# Changing a minibinder, round by round

The target is the CHC2 zinc finger domain-containing protein from Apibacter muscae.

Target sequence: MSIPEIKQKLSIQEVLENYQIPEKNQMCRCPFHEDQTPSMQIFNDSNTVRCYSGNCPQSNKVIDVIDFIMYYEKLTKAQAIAKASQWIGLATKSSYKEYQELPMDRLEEIFYKM

Starting binder sequence: QIMRMKRMNRGYKRQYQRTEADIDRADRAMQKVLPKGPHEQMSPAAAARLAALMALLARLERRKERIRMRAQRLLDRLLALLA

Folding the sequences together gives this model.
């Protein structure tokens, strides 16, 4: 598949989901450097990300879905294109969102039934 | 002993909710500072503000997780007592 076709069919959100990177309010922790800070902004309109941490090798760079796969898995561009094409070819889209009960809520339920 | 556990859990729930409210406020402040597009340049003042807000959010998320872990340990103790 060509790079424009991949960018049309594979969203940055799907890439983040495939790597199990949680997002909140269009921000996430950057996987390209180590810190505890949610330092990477997600731009859904352009299908890109940008990390604002000064410690990040990719700091302030605009990263697309192919760049993301390249940097995350340390692949060549050709290998990243193949990986992205494989994800698209699976035709599997998961919209699953896990809902987990907080222990505080579980505790309340137990106390109520006592 | 059970009444103490009930009071502790109510405290954890309030602390958790309060931390969530603090996170929501910090998130809203951060959204006002974030670039609107991927190529927008930030002033040094905006970049400093963003860095401070990112650090605050990281601290608040860690606090929220510590509260959740304390409540989880309380739950584990209760389940052990009831076994």
């Amino acid at each position: 598949m060509s790079i424009p076709e991949i960018k049309q069919k594979l969203s940055i959100q799907e890439v983040l989901e495939n790597y199990q990177i949680p997002e909140k309010n269009q921000m996430c922790r950057c996987p390209f450097h180590e810190d505890q800070t949610p330092s990477m902004q997600i731009f859904n309109d352009s299908n890109t990300v940008r990390c604002y941490s000064g410690n990040c090798p990719q700091s302030n760079k605009v990263i697309d879905v192919i760049d993301f796969i390249m940097y995350y898995e340390k692949l060549t561009k050709a290998q990243a294109i193949a990986k992205a094409s494989q994800w698209i070819g699976l035709a599997t889209k998961s919209s699953y969102k896990e809902y987990q009960e907080l222990p505080m809520d579980r505790l309340e339920e137990i106390f109520y039934k006592m | 002993q059970i009444m103490r556990m009930k009071r502790m859990n109510r405290g954890y729930k309030r602390q958790y909710q309060r931390t969530e409210a603090d996170i929501d406020r910090a998130d809203r402040a951060m959204q006002k500072v974030l670039p609107k597009g991927p190529h927008e340049q930030m002033s040094p003042a905006a970049a400093a503000r963003l860095a401070a807000l990112m650090a605050l959010l990281a601290r608040l998320e860690r606090r929220k997780e510590r509260i959740r872990m304390r409540a989880q340990r309380l739950l584990d103790r209760l389940l052990a007592l009831l076994a």

The structures and binding outcomes described here are all computed predictions rather than measurements.

## Round 1: G37S

The binder is changed by G37S, with no net effect on predicted binding. Position 37 lies in the loop between the binder's two helices, where glycine only grazes the target's F43 and R50. Serine keeps a faint contact with F43, and elsewhere the binder's D27 loses its hydrogen bond to the target's N25.

Glycine often permits turns that other residues find difficult, but this loop does not appear to need that freedom here. The starting sequence remains the working design, the one on which the next change is made.

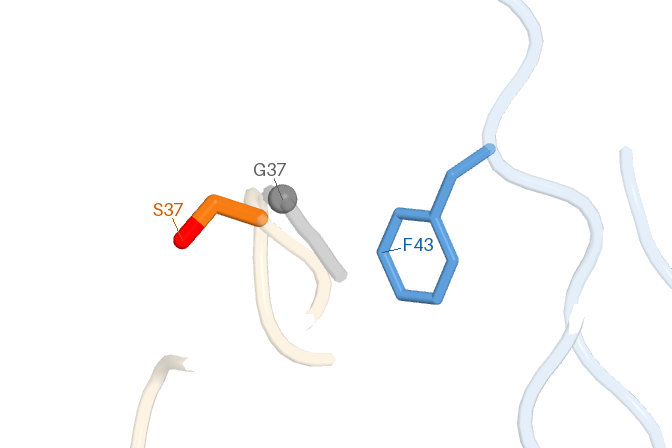
G37S beside the target's F43, with the old residue in gray, the new one in orange and the target's in blue. Here and below, any dashes link polar atoms that lie close in one sampled model; a bond that most other predictions lack is treated as absent in the text.

## Round 2: P35T

Introducing P35T sharply lowers predicted binding. In the working design, this loop proline rests against the target's Y52 while its backbone hydrogen-bonds to the target's Q41. With threonine, the binder can no longer be placed on the target with confidence.

Proline's ring restricts the backbone and offers a nonpolar surface that suits an aromatic neighbor. Threonine may fall short in either role. P35 stays.

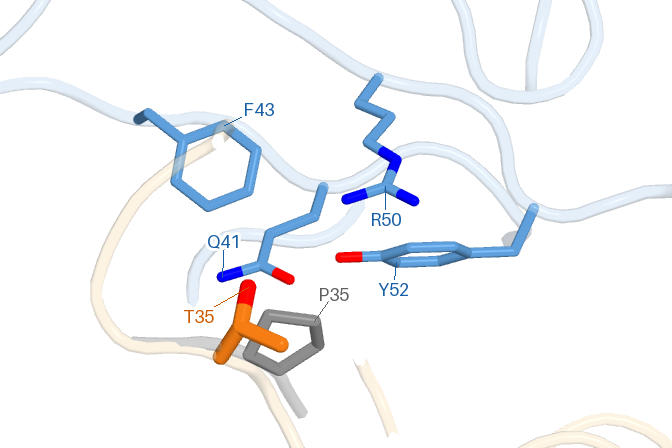
P35T with the target's Q41, F43, R50 and Y52.

## Round 3: Y16W+G37Y

With Y16W+G37Y, the binder's modelled hold on the target is essentially unchanged. On the first helix, tryptophan at 16 covers the target's L102 and M104 just as tyrosine does, so the larger ring finds no new partner. In the loop, even a tyrosine at 37 only brushes the target's F43. Neither change is kept.

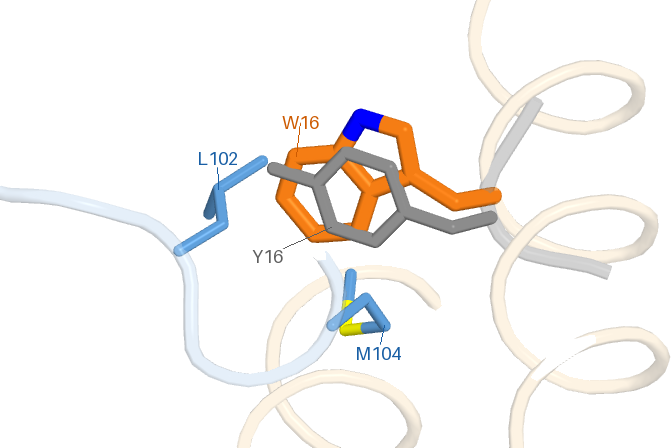
Y16W next to the target's L102 and M104.

## Round 4: G37S+Q72E

After G37S+Q72E, affinity is expected to stay about where it is. Serine at 37 again skims the target's F43. On the binder's second helix, position 72 leans on the target's P103 whether it is glutamine or glutamate. The two have nearly the same shape, which probably matters more than charge against a proline ring. The working design stays as it is.

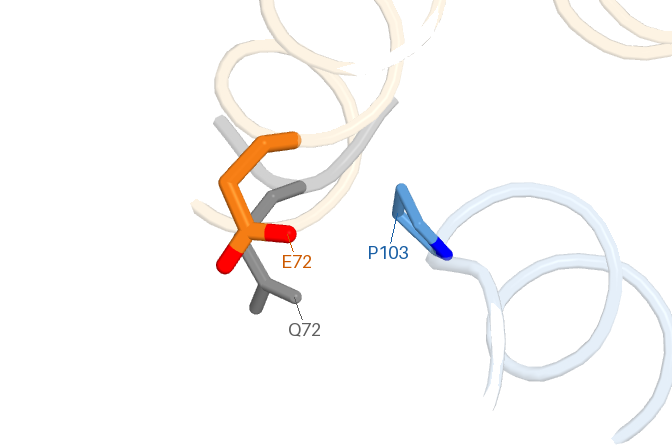
Q72E alongside the target's P103.

## Round 5: A58G+L78F

The A58G+L78F variant, set against the working design, is predicted to be a stronger binder. Both positions are on the second helix. Alanine at 58 sits against the target's T37, whereas glycine lies only lightly along Q36, T37 and P38. Nearby, the binder's L57 now meets the target's P38, and its R62 meets the target's Q36. Removing a methyl group may let the helix settle closer to this target loop.

At 78, phenylalanine keeps leucine's hydrophobic contacts with the target's L107, I110 and F111 and also reaches M114, although the binder's M5 loses touch with F111. This round cannot say which change is responsible for the gain. Both enter the working design.

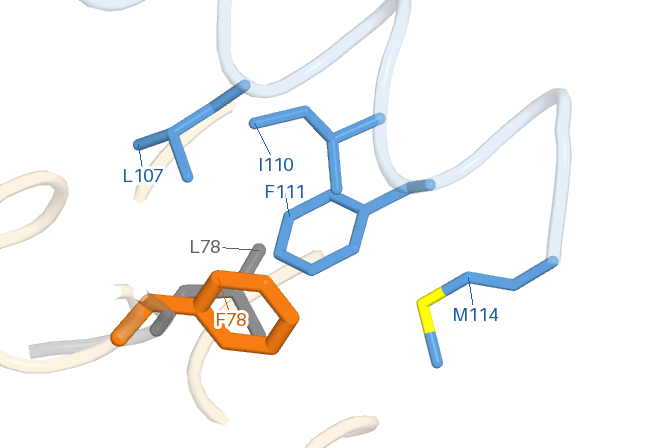
L78F among the target's L107, I110, F111 and M114.

## Round 6: I2M+L34Y

The binder is changed by I2M+L34Y, and what follows is a severe impairment of predicted binding. Beforehand, I2 on the first helix touches the target's F111, and L34 in the loop nestles among the target's M27, Q41 and Y52. The variant has no reliable bound arrangement, so its contacts cannot be read.

Tyrosine may be too large for the space that leucine fills, but a contribution from I2M cannot be excluded. Both changes are dropped.

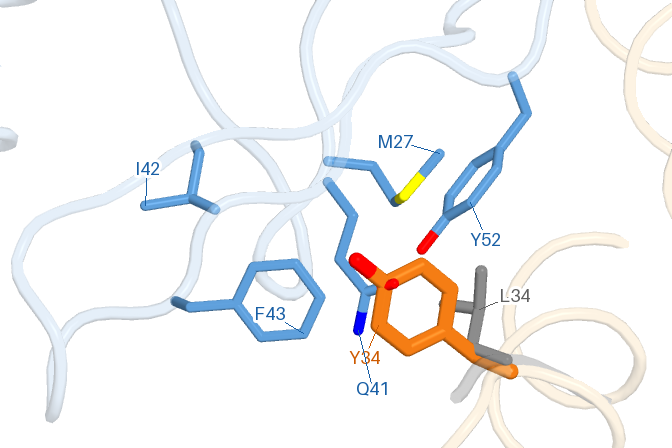
L34Y, overlaid on the earlier design's pose, with the target's M27, Q41, I42, F43 and Y52.

## Round 7: P38T+L50I

Introducing P38T+L50I greatly lowers computed binding. The side chains keep their partners: loop position 38 still meets the target's F43 and V62, and position 50 on the second helix still meets the target's Y52. However, the backbone hydrogen bonds from binder positions 38 and 40 to the target's R50 disappear. The binder's M30 and H39 also part from the target's M27 and V62, respectively.

One reading is that proline holds the loop in a shape that presents its backbone to the target, though the differently branched isoleucine could also shift the fit. Neither change is carried forward.

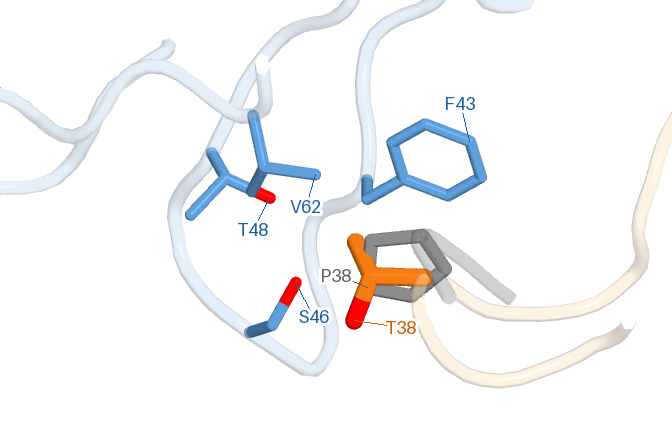
P38T with the target's F43, S46, T48 and V62.

## Round 8: D27S

With D27S, the predicted grip on the target is much the same. Aspartate at this first-helix position forms a salt bridge with the target's K24, while serine makes only a glancing contact with the target's N25. Salt bridges exposed to water often contribute little, which may be the case here. The working design keeps D27.

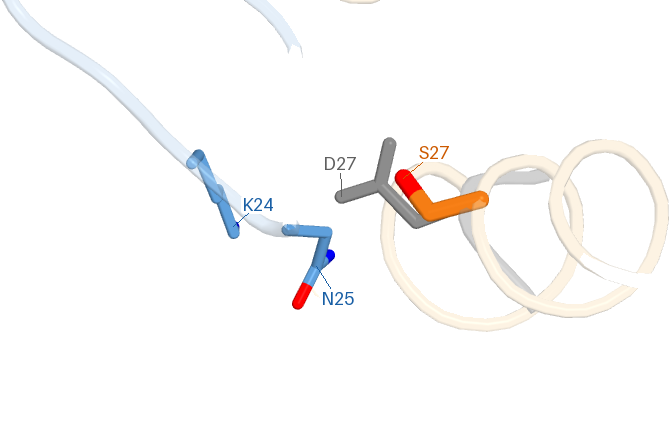
D27S near the target's K24 and N25.

## Round 9: N9Y+M54K

With N9Y+M54K, affinity is expected to fall steeply. N9, on the first helix, hydrogen-bonds to the backbone of the target's M104 and lies against M104 and L107. Tyrosine gives up that bond and contacts L107, E108 and F111.

M54, on the second helix, spans the target's T37, S39 and Y52. Lysine gains a salt bridge to the target's D35 and a hydrogen bond to T37, but leaves Y52. The binder's L57, R62 and F78 also lose their respective contacts with the target's P38, Q36 and L107. The new polar interactions apparently do not repay what is lost, though the cost cannot be assigned to either change alone. Both are discarded.

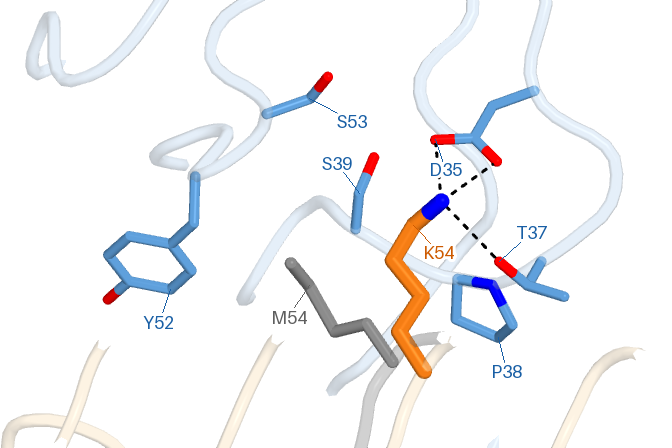
M54K amid the target's D35, T37, P38, S39, Y52 and S53.

## Round 10: K13Q

The K13Q variant is modelled as roughly equivalent to the working design. Glutamine preserves this first-helix position's contact with the target's M104 but loses lysine's salt bridges to the target's D105 and E108. As with D27S, attractive-looking charge pairing seems to be dispensable. With nothing gained, K13 stays.

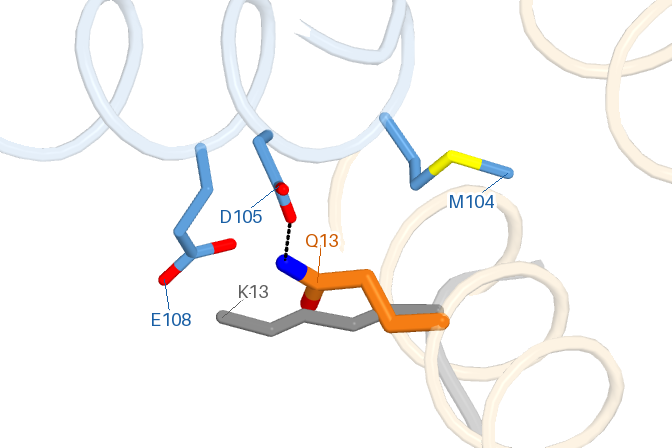
K13Q beside the target's M104, D105 and E108.

## Round 11: H39Y

The binder is changed by H39Y, and predicted binding shows no net effect. Histidine and tyrosine at this loop position both lie against the target's V62. Either flat ring seems able to cover that small hydrophobic side chain, and tyrosine picks up no further partner. H39 is retained.

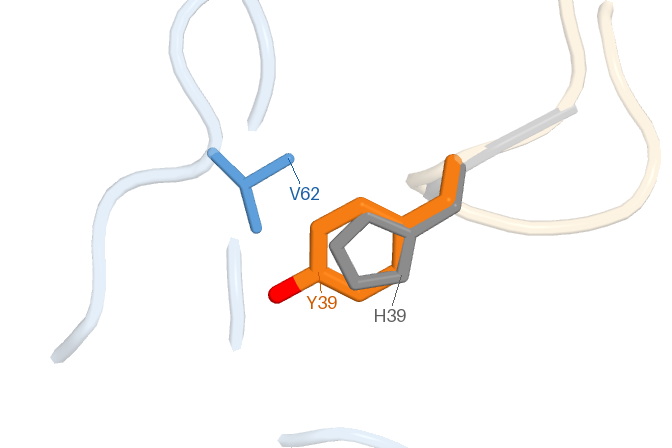
H39Y next to the target's V62.

## Round 12: M54N

Introducing M54N drastically lowers predicted binding. Methionine lies across the target's T37, S39 and Y52, but with asparagine no trustworthy placement of the binder emerges.

This time the change at 54 comes alone, so the position clearly matters. Asparagine is short and polar, and the lysine of round 9 is long but charged. Both results fit the inference that the surface beside the target's Y52 favors a nonpolar side chain with some reach. M54 stays.

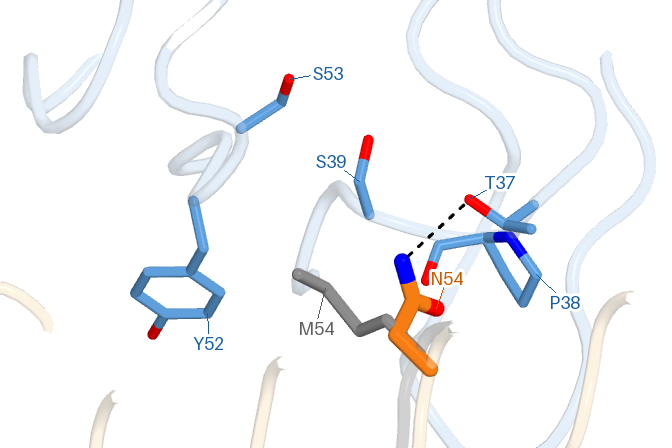
M54N with the target's T37, P38, S39, Y52 and S53.

## Round 13: K64R

With K64R, the binder's modelled hold on the target tightens. In the working design, this second-helix lysine has no consistent partner. Arginine comes near the target's K24, another positive charge, so its own contacts do not explain the gain.

Elsewhere, the binder's E61 gains a salt bridge with the target's R29, and its M54 loses contact with the target's T37. The benefit may therefore come indirectly, through a small shift in how the helix sits. K64R joins the working design.

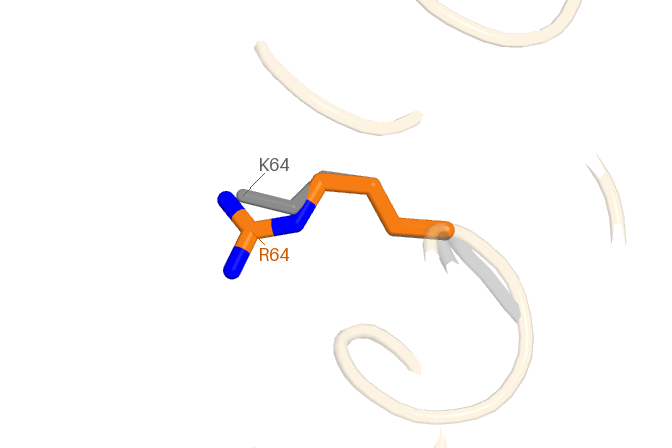
K64R on the binder, with no target residue near enough to be drawn.

## Round 14: M42P+G58K

After M42P+G58K, affinity is predicted to decrease by a wide margin. Methionine at loop position 42 presses on the target's Y52, while proline merely grazes the target's R50. Lysine at 58 contacts the target's T37, but the binder's L57 comes away from the target's P38, and its H39 from the target's V62.

A long side chain at 58 may undo the close approach suggested in round 5, and proline may distort the loop. The two effects cannot be separated here, and neither change is kept.

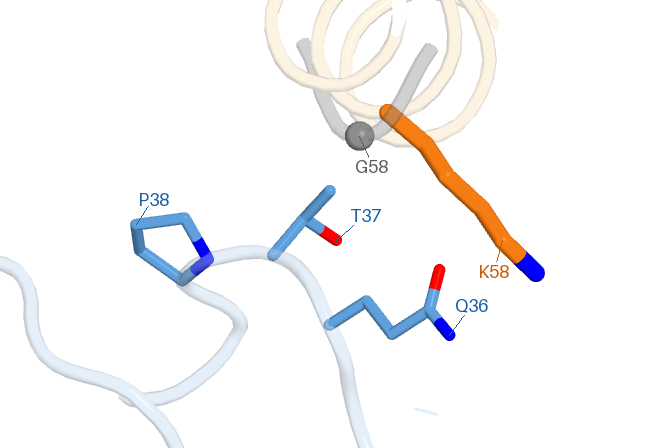
G58K facing the target's Q36, T37 and P38.

## Round 15: F78L

The F78L variant, set against the working design, is predicted to bind about equally well. The restored leucine meets the target's L107, I110 and F111, as phenylalanine does. The binder's I2 and M5 also regain their contacts with the target's M114 and F111, respectively.

Reversing this half of round 5 costs little or nothing, which points to A58G as the likelier source of that gain, although K64R is now present too. F78 remains in the working design.

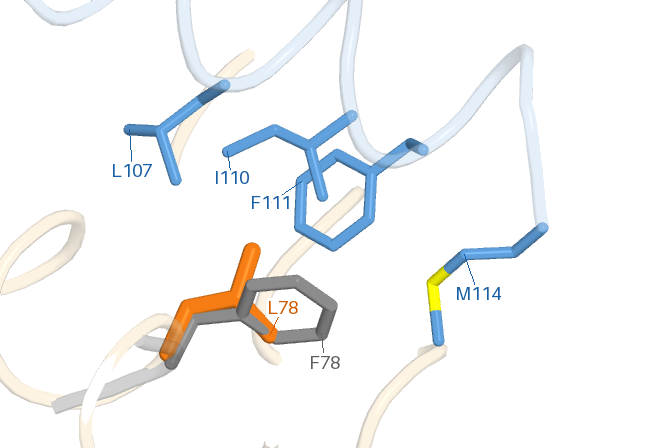
F78L among the target's L107, I110, F111 and M114.

## Round 16: M42Q+A71V

The binder is changed by M42Q+A71V, and computed binding comes out about level. Glutamine at 42 only skims the target's R50 and Y52, giving up methionine's firmer contact with Y52. On the second helix, valine at 71 meets the target's P103 and M104 as alanine does, while the binder's F78 loses contact with the target's L107.

Unless valine is compensating, methionine at 42 is not essential. That suggests the loss in round 14 owes more to the incoming proline or lysine than to the missing methionine. Neither change is adopted.

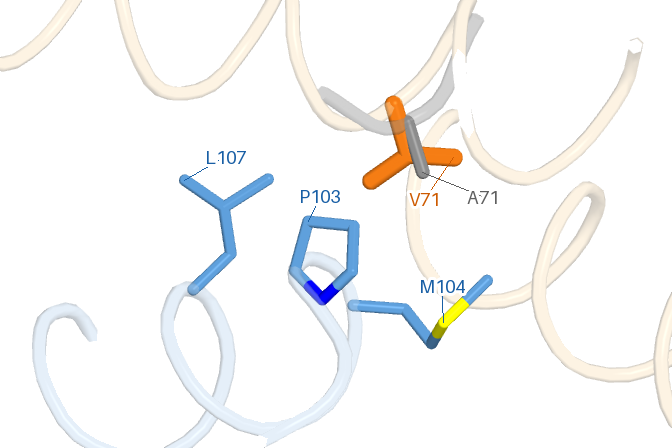
A71V with the target's P103, M104 and L107.

## The resulting design

The best design overall carries A58G+K64R+L78F. It is predicted to bind far better than the starting sequence, with moderate confidence in the modelled interface.

Final binder sequence: QIMRMKRMNRGYKRQYQRTEADIDRADRAMQKVLPKGPHEQMSPAAAARLAALMALLGRLERRRERIRMRAQRLLDRFLALLA

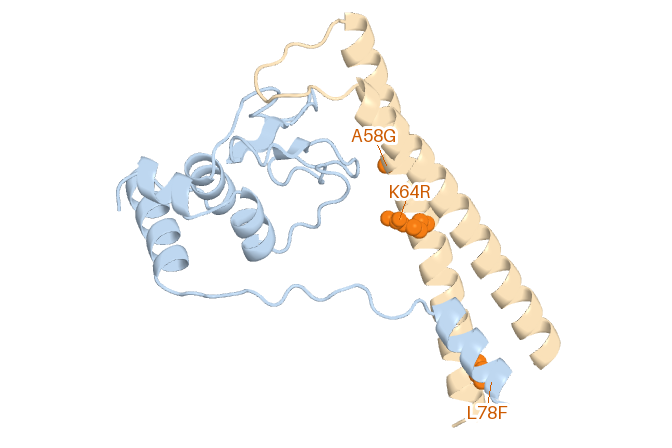
The whole final complex, with the target in pale blue, the binder in pale orange and the side chains that differ from the start as orange spheres.

## What this target wants from a binder

The predictions favor a well-shaped loop and nonpolar packing around the target's Y52. The clearest requirements on the binder are proline at 35 and a long, nonpolar side chain such as methionine at 54. Leucine at 34 and proline at 38 also look worth preserving, along with the loop's backbone hydrogen bonds to the target's Q41 and R50, though those two positions change only in pairs with others.

Along the binder's second helix, the predictions favor arginine over lysine at 64, and probably glycine at 58, opposite the target's Q36 to P38. The target's hydrophobic stretch from L102 to F111 is covered by binder residues including N9, Y16, A71, L74, L75 and F78. Either tyrosine or tryptophan serves at 16, and either leucine or phenylalanine at 78. Binder positions 37 and 39 tolerate the replacements tried, and the salt bridges from K13 or from D27 can be spared.

The changes to avoid, by these predictions, are replacing the binder's P35 and putting a polar or charged residue at 54. With less certainty, the same goes for bulky residues at 9, 34 or 58, losing the proline at 38 and adding one at 42.